Minibinder variants against bacterial dTDP-4-dehydrorhamnose reductase

The starting design is a 91-residue minibinder that sits on bacterial dTDP-4-dehydrorhamnose reductase mainly through one long loop and the two strands that follow it. All structures here are predicted, and every verdict on binding is computed from their interfaces rather than measured.

Target sequence: MIIVVTGANGQLGQAVQAVLHTHQIVAWDLAQVDVTSLDAVRKGIESVRPQLVINTAAYTDVDGAESHPTEAYRVNALGPRNLALVTGDAGIPLLHVSTDYVFDGTATRPYHEFDRPNPISVYGASKLAGEEAIRALNPRHFIVRTAWLYHVHGQNFPNTIVNLANRQPLRIVSDQYGSPTYAPHLAEAIAKLIDTTAYGTFHLAGSGGGTSWFEFATSLFHALEMTVTIQPVSTCDFPRPAPRPRYAVLTSIQDPHIELPPWKEGVQAFARAVRARQ

Starting binder sequence: SAEELAELLNADLESVEKIEEDGKEVYVFEFSRRNDDGSIGHGTLKIVADDFDDAEVALVLQDQSQDGTLNSFPLYLEKDGEVKPAFISFS

In silico complex, binder last:
Amino acid sequence: MIIVVTGANGQLGQAVQAVLHTHQIVAWDLAQVDVTSLDAVRKGIESVRPQLVINTAAYTDVDGAESHPTEAYRVNALGPRNLALVTGDAGIPLLHVSTDYVFDGTATRPYHEFDRPNPISVYGASKLAGEEAIRALNPRHFIVRTAWLYHVHGQNFPNTIVNLANRQPLRIVSDQYGSPTYAPHLAEAIAKLIDTTAYGTFHLAGSGGGTSWFEFATSLFHALEMTVTIQPVSTCDFPRPAPRPRYAVLTSIQDPHIELPPWKEGVQAFARAVRARQ
Amino acid sequence: SAEELAELLNADLESVEKIEEDGKEVYVFEFSRRNDDGSIGHGTLKIVADDFDDAEVALVLQDQSQDGTLNSFPLYLEKDGEVKPAFISFS
């Protein structure tokens, strides 16, 4: 297939291109096509004539969105809207990556695809607005909600704690729960999903139950064979500009059922990839 | 200290000024750092001098960016059992 991938230089964009290398990939980053420009999207789709569009482009600065709400909505809502409008008119399937931050985090069980969203941050609200635009404009859509994405490349939580391991005792929030998701595992699940015509919303995140940032860090250092002093801290003692959902663990009841490996297997795969890079 | 902030942020200190705002002395720090794409990001941090002097500076870790570049840092000033946040974004 001819597949357009937006956000091509991001963690997931790179992982998707690697997994889908047997297809003809057209990489879009801001320099190639600005998805917030409807005319640029139209021209790009008309020129490429793709059989699928995978949108990984996002404004991902959760705290920065609180002080830059218009830019967050421009990228996270208007961009997906433009893609859905053009792809919908052309009968082209659209896969869009969304977030666990569409939920308010008040549940006492993992969120499935039919739970009602209630975002508590500008980031989450902007992502939900993008989902709603896609649902309205392209019936041939896959909305993929994921969580706590990481890869061996880029600035993410695992690479940050490794880089800071020898500077201070690390203080890590221990009362927020989610689903760590290794980007190559998500990309493999996306590759399975796009081979179907089962359009809809899918939760694709690391399986095996939820964990905290603190426990995730413990598992990462253990897998990397690093001895690092870490201290658990609570959310309420260390406030952030954007509120975070306290419990945003994802599960899937969707058909087809596509499940990523347990999140701890993602940790082991990350550690192996770090060692191979050395 | 200003050097400690630069180390925690993995950034270069470009300047520090002390100004007066609302009857209080305020430090204004200017930082720069290299982004993943090789571009240079800039950030400004204002801290009331009484909160910064003799305080320990800590970085508390949780989610950074959901699936992109780390642009925002939650710094915390700890002094006499109190914790006060300071926030910097690089652009």

In the long loop, binder L61 rests against target L164, L170 and I172 and pairs its backbone with target R171 and V173. Binder Q62 and D63 lie against target W213, while binder Q66 reaches target Y101 and Y123. From the strands, binder P74, Y76, V83 and F87 cover the target loop running from F238 to P241. Elsewhere, binder R33 and D36 hydrogen-bond to target Q155. This design is the first lead, and each step mutates the current lead and is compared with it.

1. Predicted binding strength for the P74Y, Y76M variant is higher than for the starting design. Both positions lie on binder strand 5. Where proline meets only target R240, tyrosine lies along target F238, P239 and R240 and hydrogen-bonds to the P239 backbone. Binder M76 gives up its predecessor's hydrogen bonds to the target backbone, but keeps target F238 and adds R171. This step alone cannot divide the credit, and both mutations carry forward.

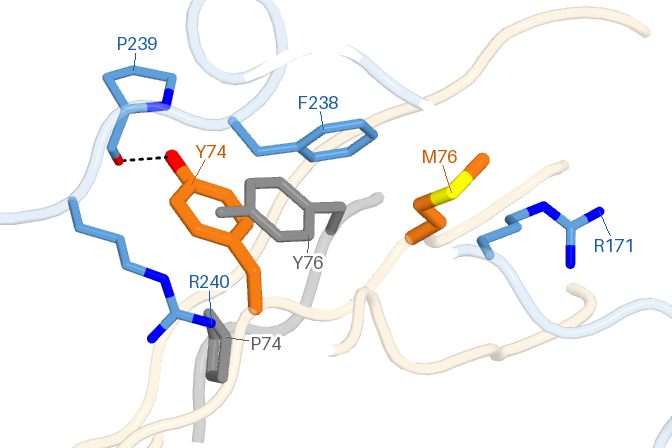
P74Y and Y76M are shown beside target R171, F238, P239 and R240, with old side chains gray, new ones orange and target residues blue. The close-ups each come from a single predicted structure, whose polar contacts are dashed; a bond that most other predictions lack is treated as absent in the text.

2. The binder with L8F, N71R, S72N and F90W is expected to bind far less avidly than the current lead. In the lead, binder L8 on helix 1 leans on target R167, and binder S72 hydrogen-bonds to target D63 and R240. Binder N71 touches target D61, which binder F90 only grazes. Every replacement is larger, so crowding is possible, but the variant has no reliable placement in which to check. The lead stays.

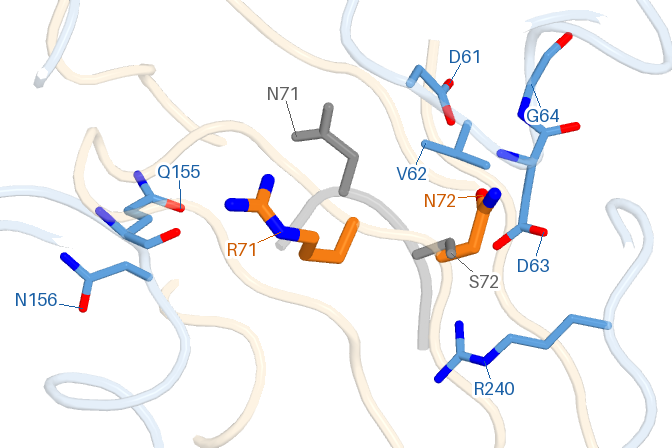
N71R and S72N are overlaid on the earlier design's pose, near target D61, D63 and R240.

3. In the modelled complex, the R33F, F90M variant binds far less favorably than the current lead and is dropped. Binder R33, on strand 2, hydrogen-bonds to target Q155, which phenylalanine's side chain cannot do. Binder F90, on strand 6, is marginal to the interface. That casts more suspicion on R33F, although neither mutation is isolated and the variant's position on the target is uncertain.

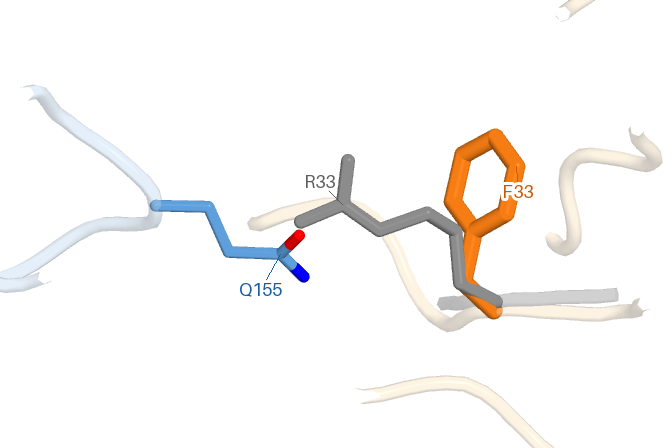
R33F is overlaid on the earlier design's pose, beside target Q155.

4. The predicted effect of V60Y, S65Y and D67L is that binding gets much weaker. In the lead's long loop, V60 sits against target F238, while S65 and D67 touch target T60. The backbone of binder D67 also bonds to target Q11. Two added aromatic rings and a lost charge may be more than this loop can accommodate, but the new contacts cannot be assigned with confidence. None is kept.

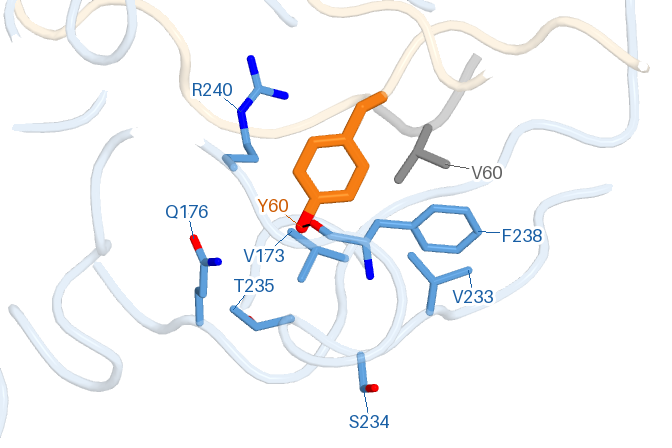
V60Y is shown among target V173, Q176, V233, F238 and R240.

5. R34E, D37N and S89A together are predicted to render the binder far less potent at binding the target. In the lead, binder R34 bonds to target Q155 through its backbone, binder D37 skims target N9, and binder S89 on strand 6 hydrogen-bonds to target D61. Losing that hydroxyl or reversing the charge at binder position 34 could each matter. No dependable binding mode emerges to distinguish them, and the lead stands.

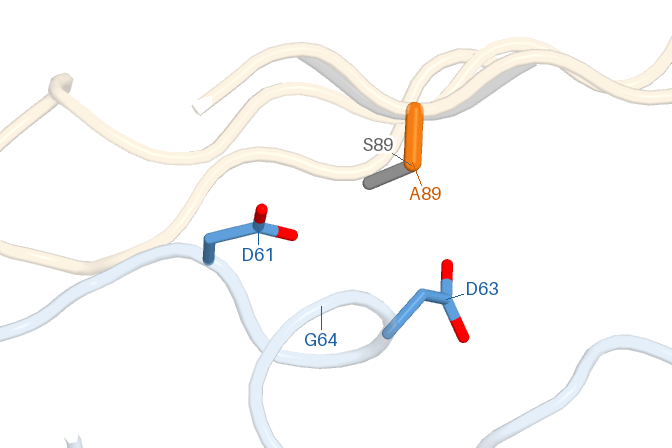
S89A is overlaid on the earlier design's pose, near target D61, D63 and G64.

6. Computed binding strength for the Q64Y, F87T variant is far lower than for the current lead. Binder Q64, in the long loop, only brushes target V62 and Y101, whereas binder F87 on strand 6 lies against target D63 and P241. Aromatic rings sit well on proline, and threonine probably cannot cover the same surface. The bulk of the new tyrosine could equally be responsible, since the variant cannot be placed reliably. Both are discarded.

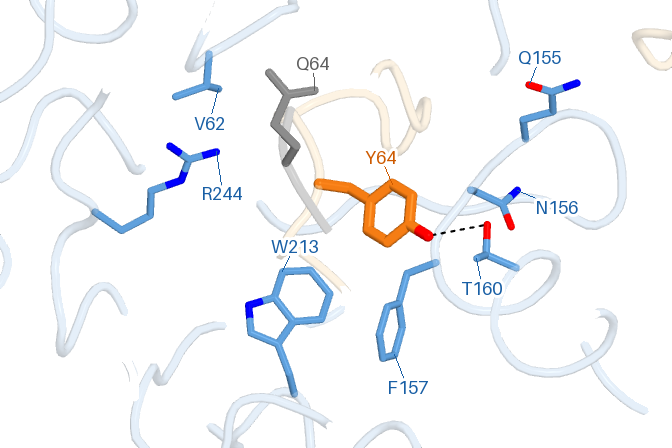
Q64Y is shown with target V62, F157, W213 and R244.

7. The binder with R33W, R34E, L70K and F73L is expected to bind far less avidly than the current lead. Binder L70, in the long loop, pairs its backbone with target Q155 and nestles against target N156, F157 and T160, a partly nonpolar patch that may suit lysine poorly. The variant also loses the binder R33 side chain that bonds to target Q155, while binder F73 has little contact to lose. The resulting complex is too uncertain to single out a cause, and the lead holds.

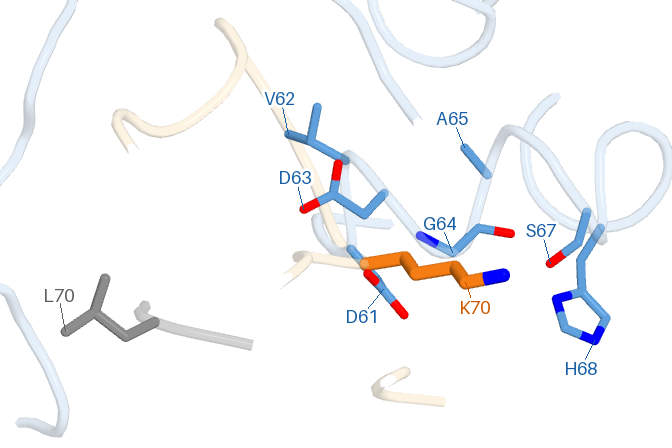
L70K is overlaid on the earlier design's pose, with target D61, V62, D63 and H68.

8. In the modelled complex, the Q62D, T69G, F87Y variant binds more favorably than the current lead. At binder loop position 62, aspartate gives up contact with target W213 and a hydrogen bond to target Q176, but forms a salt bridge with target R240. Binder G69 loses threonine's faint contacts, and binder Y87 keeps target P241 while leaving target D63. The charge pair is a plausible contributor, though it is not tested alone. All three carry forward.

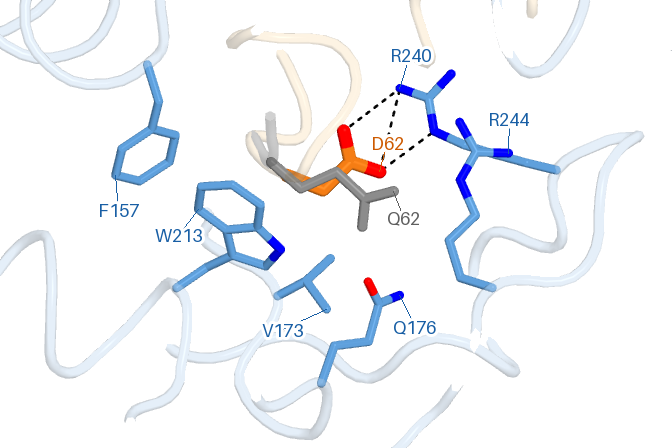
Q62D is shown among target V173, Q176, W213 and R240.

9. The predicted effect of D62Q, Q66S, Y74S and Y87F is that binding gets stronger. Binder positions 62 and 87 revert, removing the salt bridge and setting phenylalanine against target D63, R240 and P241. Binder S66 hydrogen-bonds to target Y123, where glutamine bonds to the backbone of target L149. Binder S74 trades tyrosine's broad contact for a hydrogen bond to target R240. Small hydroxyl side chains may fit these sites better, and the salt bridge appears dispensable in this combination. All four enter the lead.

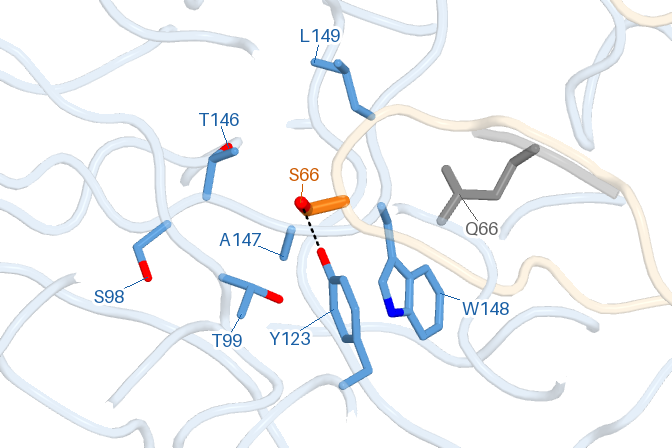
Q66S is shown near target S98, T99, Y123 and L149, with the old binder laid onto the new pose.

10. G69T is predicted to render the binder more potent at binding the target. Glycine and threonine at this loop position both only graze target Q11 and Q155, so direct contacts do not explain the gain. Threonine allows fewer backbone conformations and may steady the loop. It is kept, so the lead now differs from the step 1 design only by Q66S and Y74S.

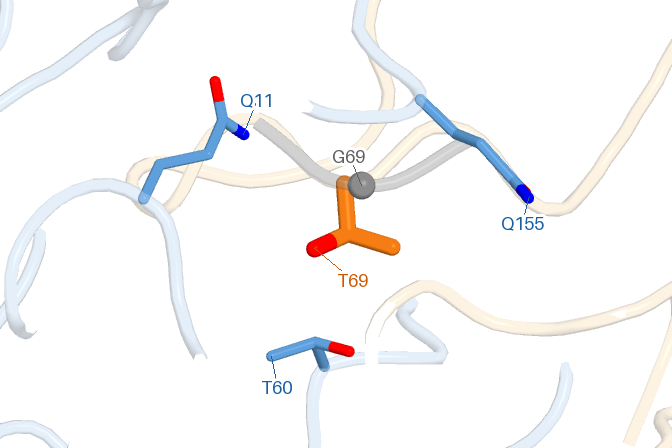
G69T is shown beside target Q11, T60 and Q155.

11. Predicted binding strength for the V60F variant is far lower than for the current lead. Both side chains touch target F238, and no lost contact accounts for the drop. Binder position 60 adjoins L61, whose backbone pairs with the target, so a bulky ring may strain a closely fitted segment. That reading also agrees with the tyrosine in step 4. Valine stays.

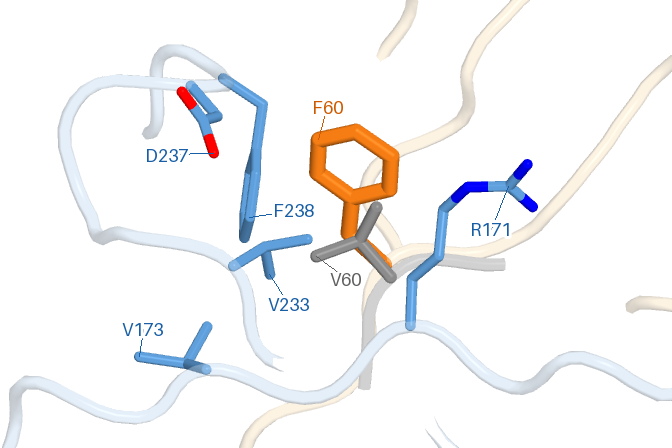
V60F is shown among target R171, V173, V233, D237 and F238.

12. The binder with M76Y is expected to bind less avidly than the current lead. On strand 5, either residue lies against target R171 and F238, so the contact partners do not explain the difference. Flexible methionine may settle between those side chains more easily than a rigid ring does. This isolates one of the positions changed in step 1 and supports methionine, which remains.

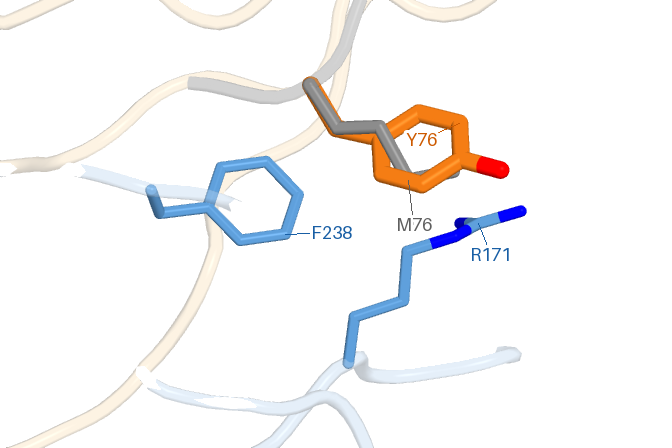
M76Y is shown beside target R171 and F238.

13. In the modelled complex, the S72A variant binds about as favorably as the current lead. Binder S72 on strand 5 hydrogen-bonds to target D63, whereas alanine only skims that residue and target R240. Meanwhile, the binder's own D63 gains a salt bridge with target R240. Either the serine's bond is worth little or adjustments elsewhere offset its loss. The lead keeps serine.

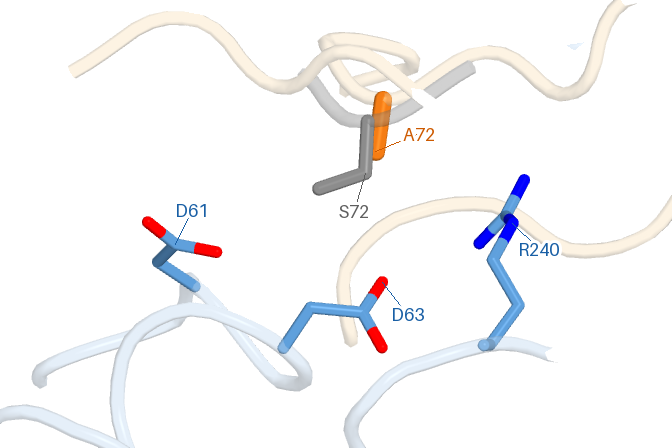
S72A is shown near target D61, D63 and R240.

14. The computed effect of D36S, G68L, L70S and P85I is that binding gets much weaker. Binder S36 still meets target Q155, and binder I85 keeps proline's partners, target F238 and P239. Binder L68 replaces glycine's light contacts with packing against target T60, V62 and Y123. Binder S70, however, loses leucine's hold on target Q155, N156 and T160 and bonds to target R240 instead. This suggests a rearranged loop, which either loop substitution at 68 or 70 could cause. Nothing carries forward.

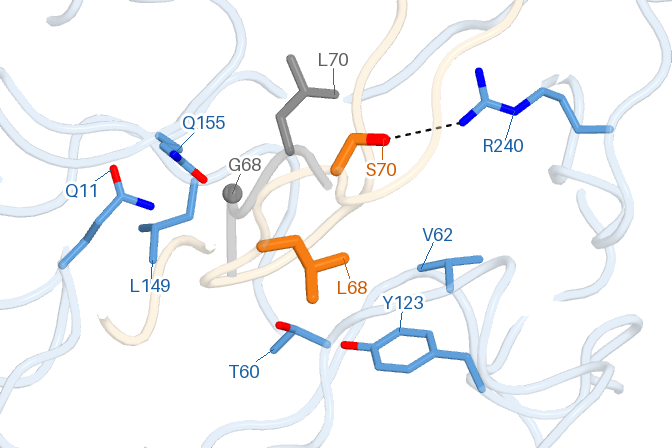
G68L and L70S are shown with target T60, V62, Y123, Q155 and R240.

15. V60A, D63S and F90Y together are predicted to render the binder less potent at binding the target. Binder A60 still touches target F238, but neighboring binder L61 loses target I172. Binder S63 keeps target W213 and loses target F157, while binder position 90 stays peripheral. The shorter loop side chains may leave the site underfilled, though their effects cannot be separated. The lead is unchanged.

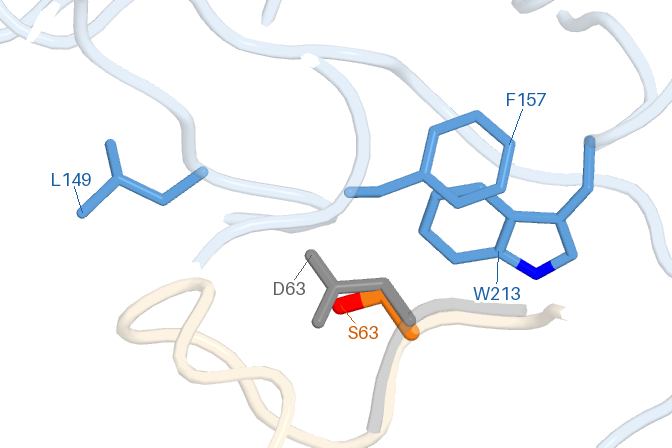
Binder D63S is shown beside target L149, F157 and W213.

16. Predicted binding strength for the Q64I, L70F, N71K variant is lower than for the current lead. In the long loop, binder I64 meets target F157 but loses the backbone hydrogen bond to target Y101. Binder F70 retains target T160 while losing target N156 and the backbone pairing with target Q155. Binder K71 reaches target D61, where asparagine has no lasting contact. The added contacts seem not to repay the lost ones, and the mutations are set aside.

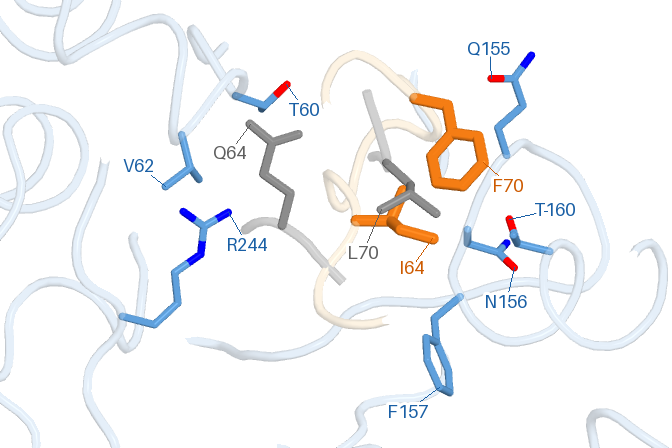
Q64I and L70F are shown among target Q155, N156, F157 and T160.

The best design overall is the one from step 10, which differs from the start by Q66S, P74S and Y76M. It is predicted to bind far better than the starting design, and its interface is modelled with confidence.

Final binder sequence: SAEELAELLNADLESVEKIEEDGKEVYVFEFSRRNDDGSIGHGTLKIVADDFDDAEVALVLQDQSSDGTLNSFSLMLEKDGEVKPAFISFS

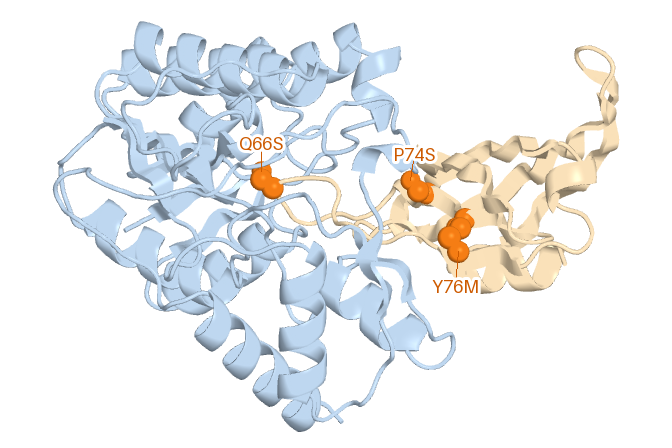
The whole final complex is shown with the target pale blue, the binder pale orange and the side chains that differ from the start as orange spheres.

Against this target, the predictions favor a long loop held by backbone hydrogen bonds and medium-sized aliphatic side chains. Binder L61, never varied here, covers target L164, L170 and I172, with compact V60 beside it. Binder L70 holds target Q155, N156 and T160, and binder R33, R34 and D36 add hydrogen bonds to target Q155. Within the loop, the favored combination is polar: binder Q62 and D63 against target W213, a small serine at 66, and threonine rather than glycine at 69.

On the binder's strands, the predictions favor flexible methionine at 76 against target R171 and F238, serine at 74 toward target R240, and phenylalanine at 87 on target P241. The serines at binder 66 and 74 are supported only jointly, and position 72 accepts serine or alanine.

The clearest things to avoid are aromatic rings at binder positions 60 and 76. Variants that replace binder R33, R34, Q64 or L70 also consistently lose predicted affinity, although always alongside other mutations. Extra bulk or an extra salt bridge is no assurance of better predicted binding, and the favored designs keep the loop's backbone paired with the target.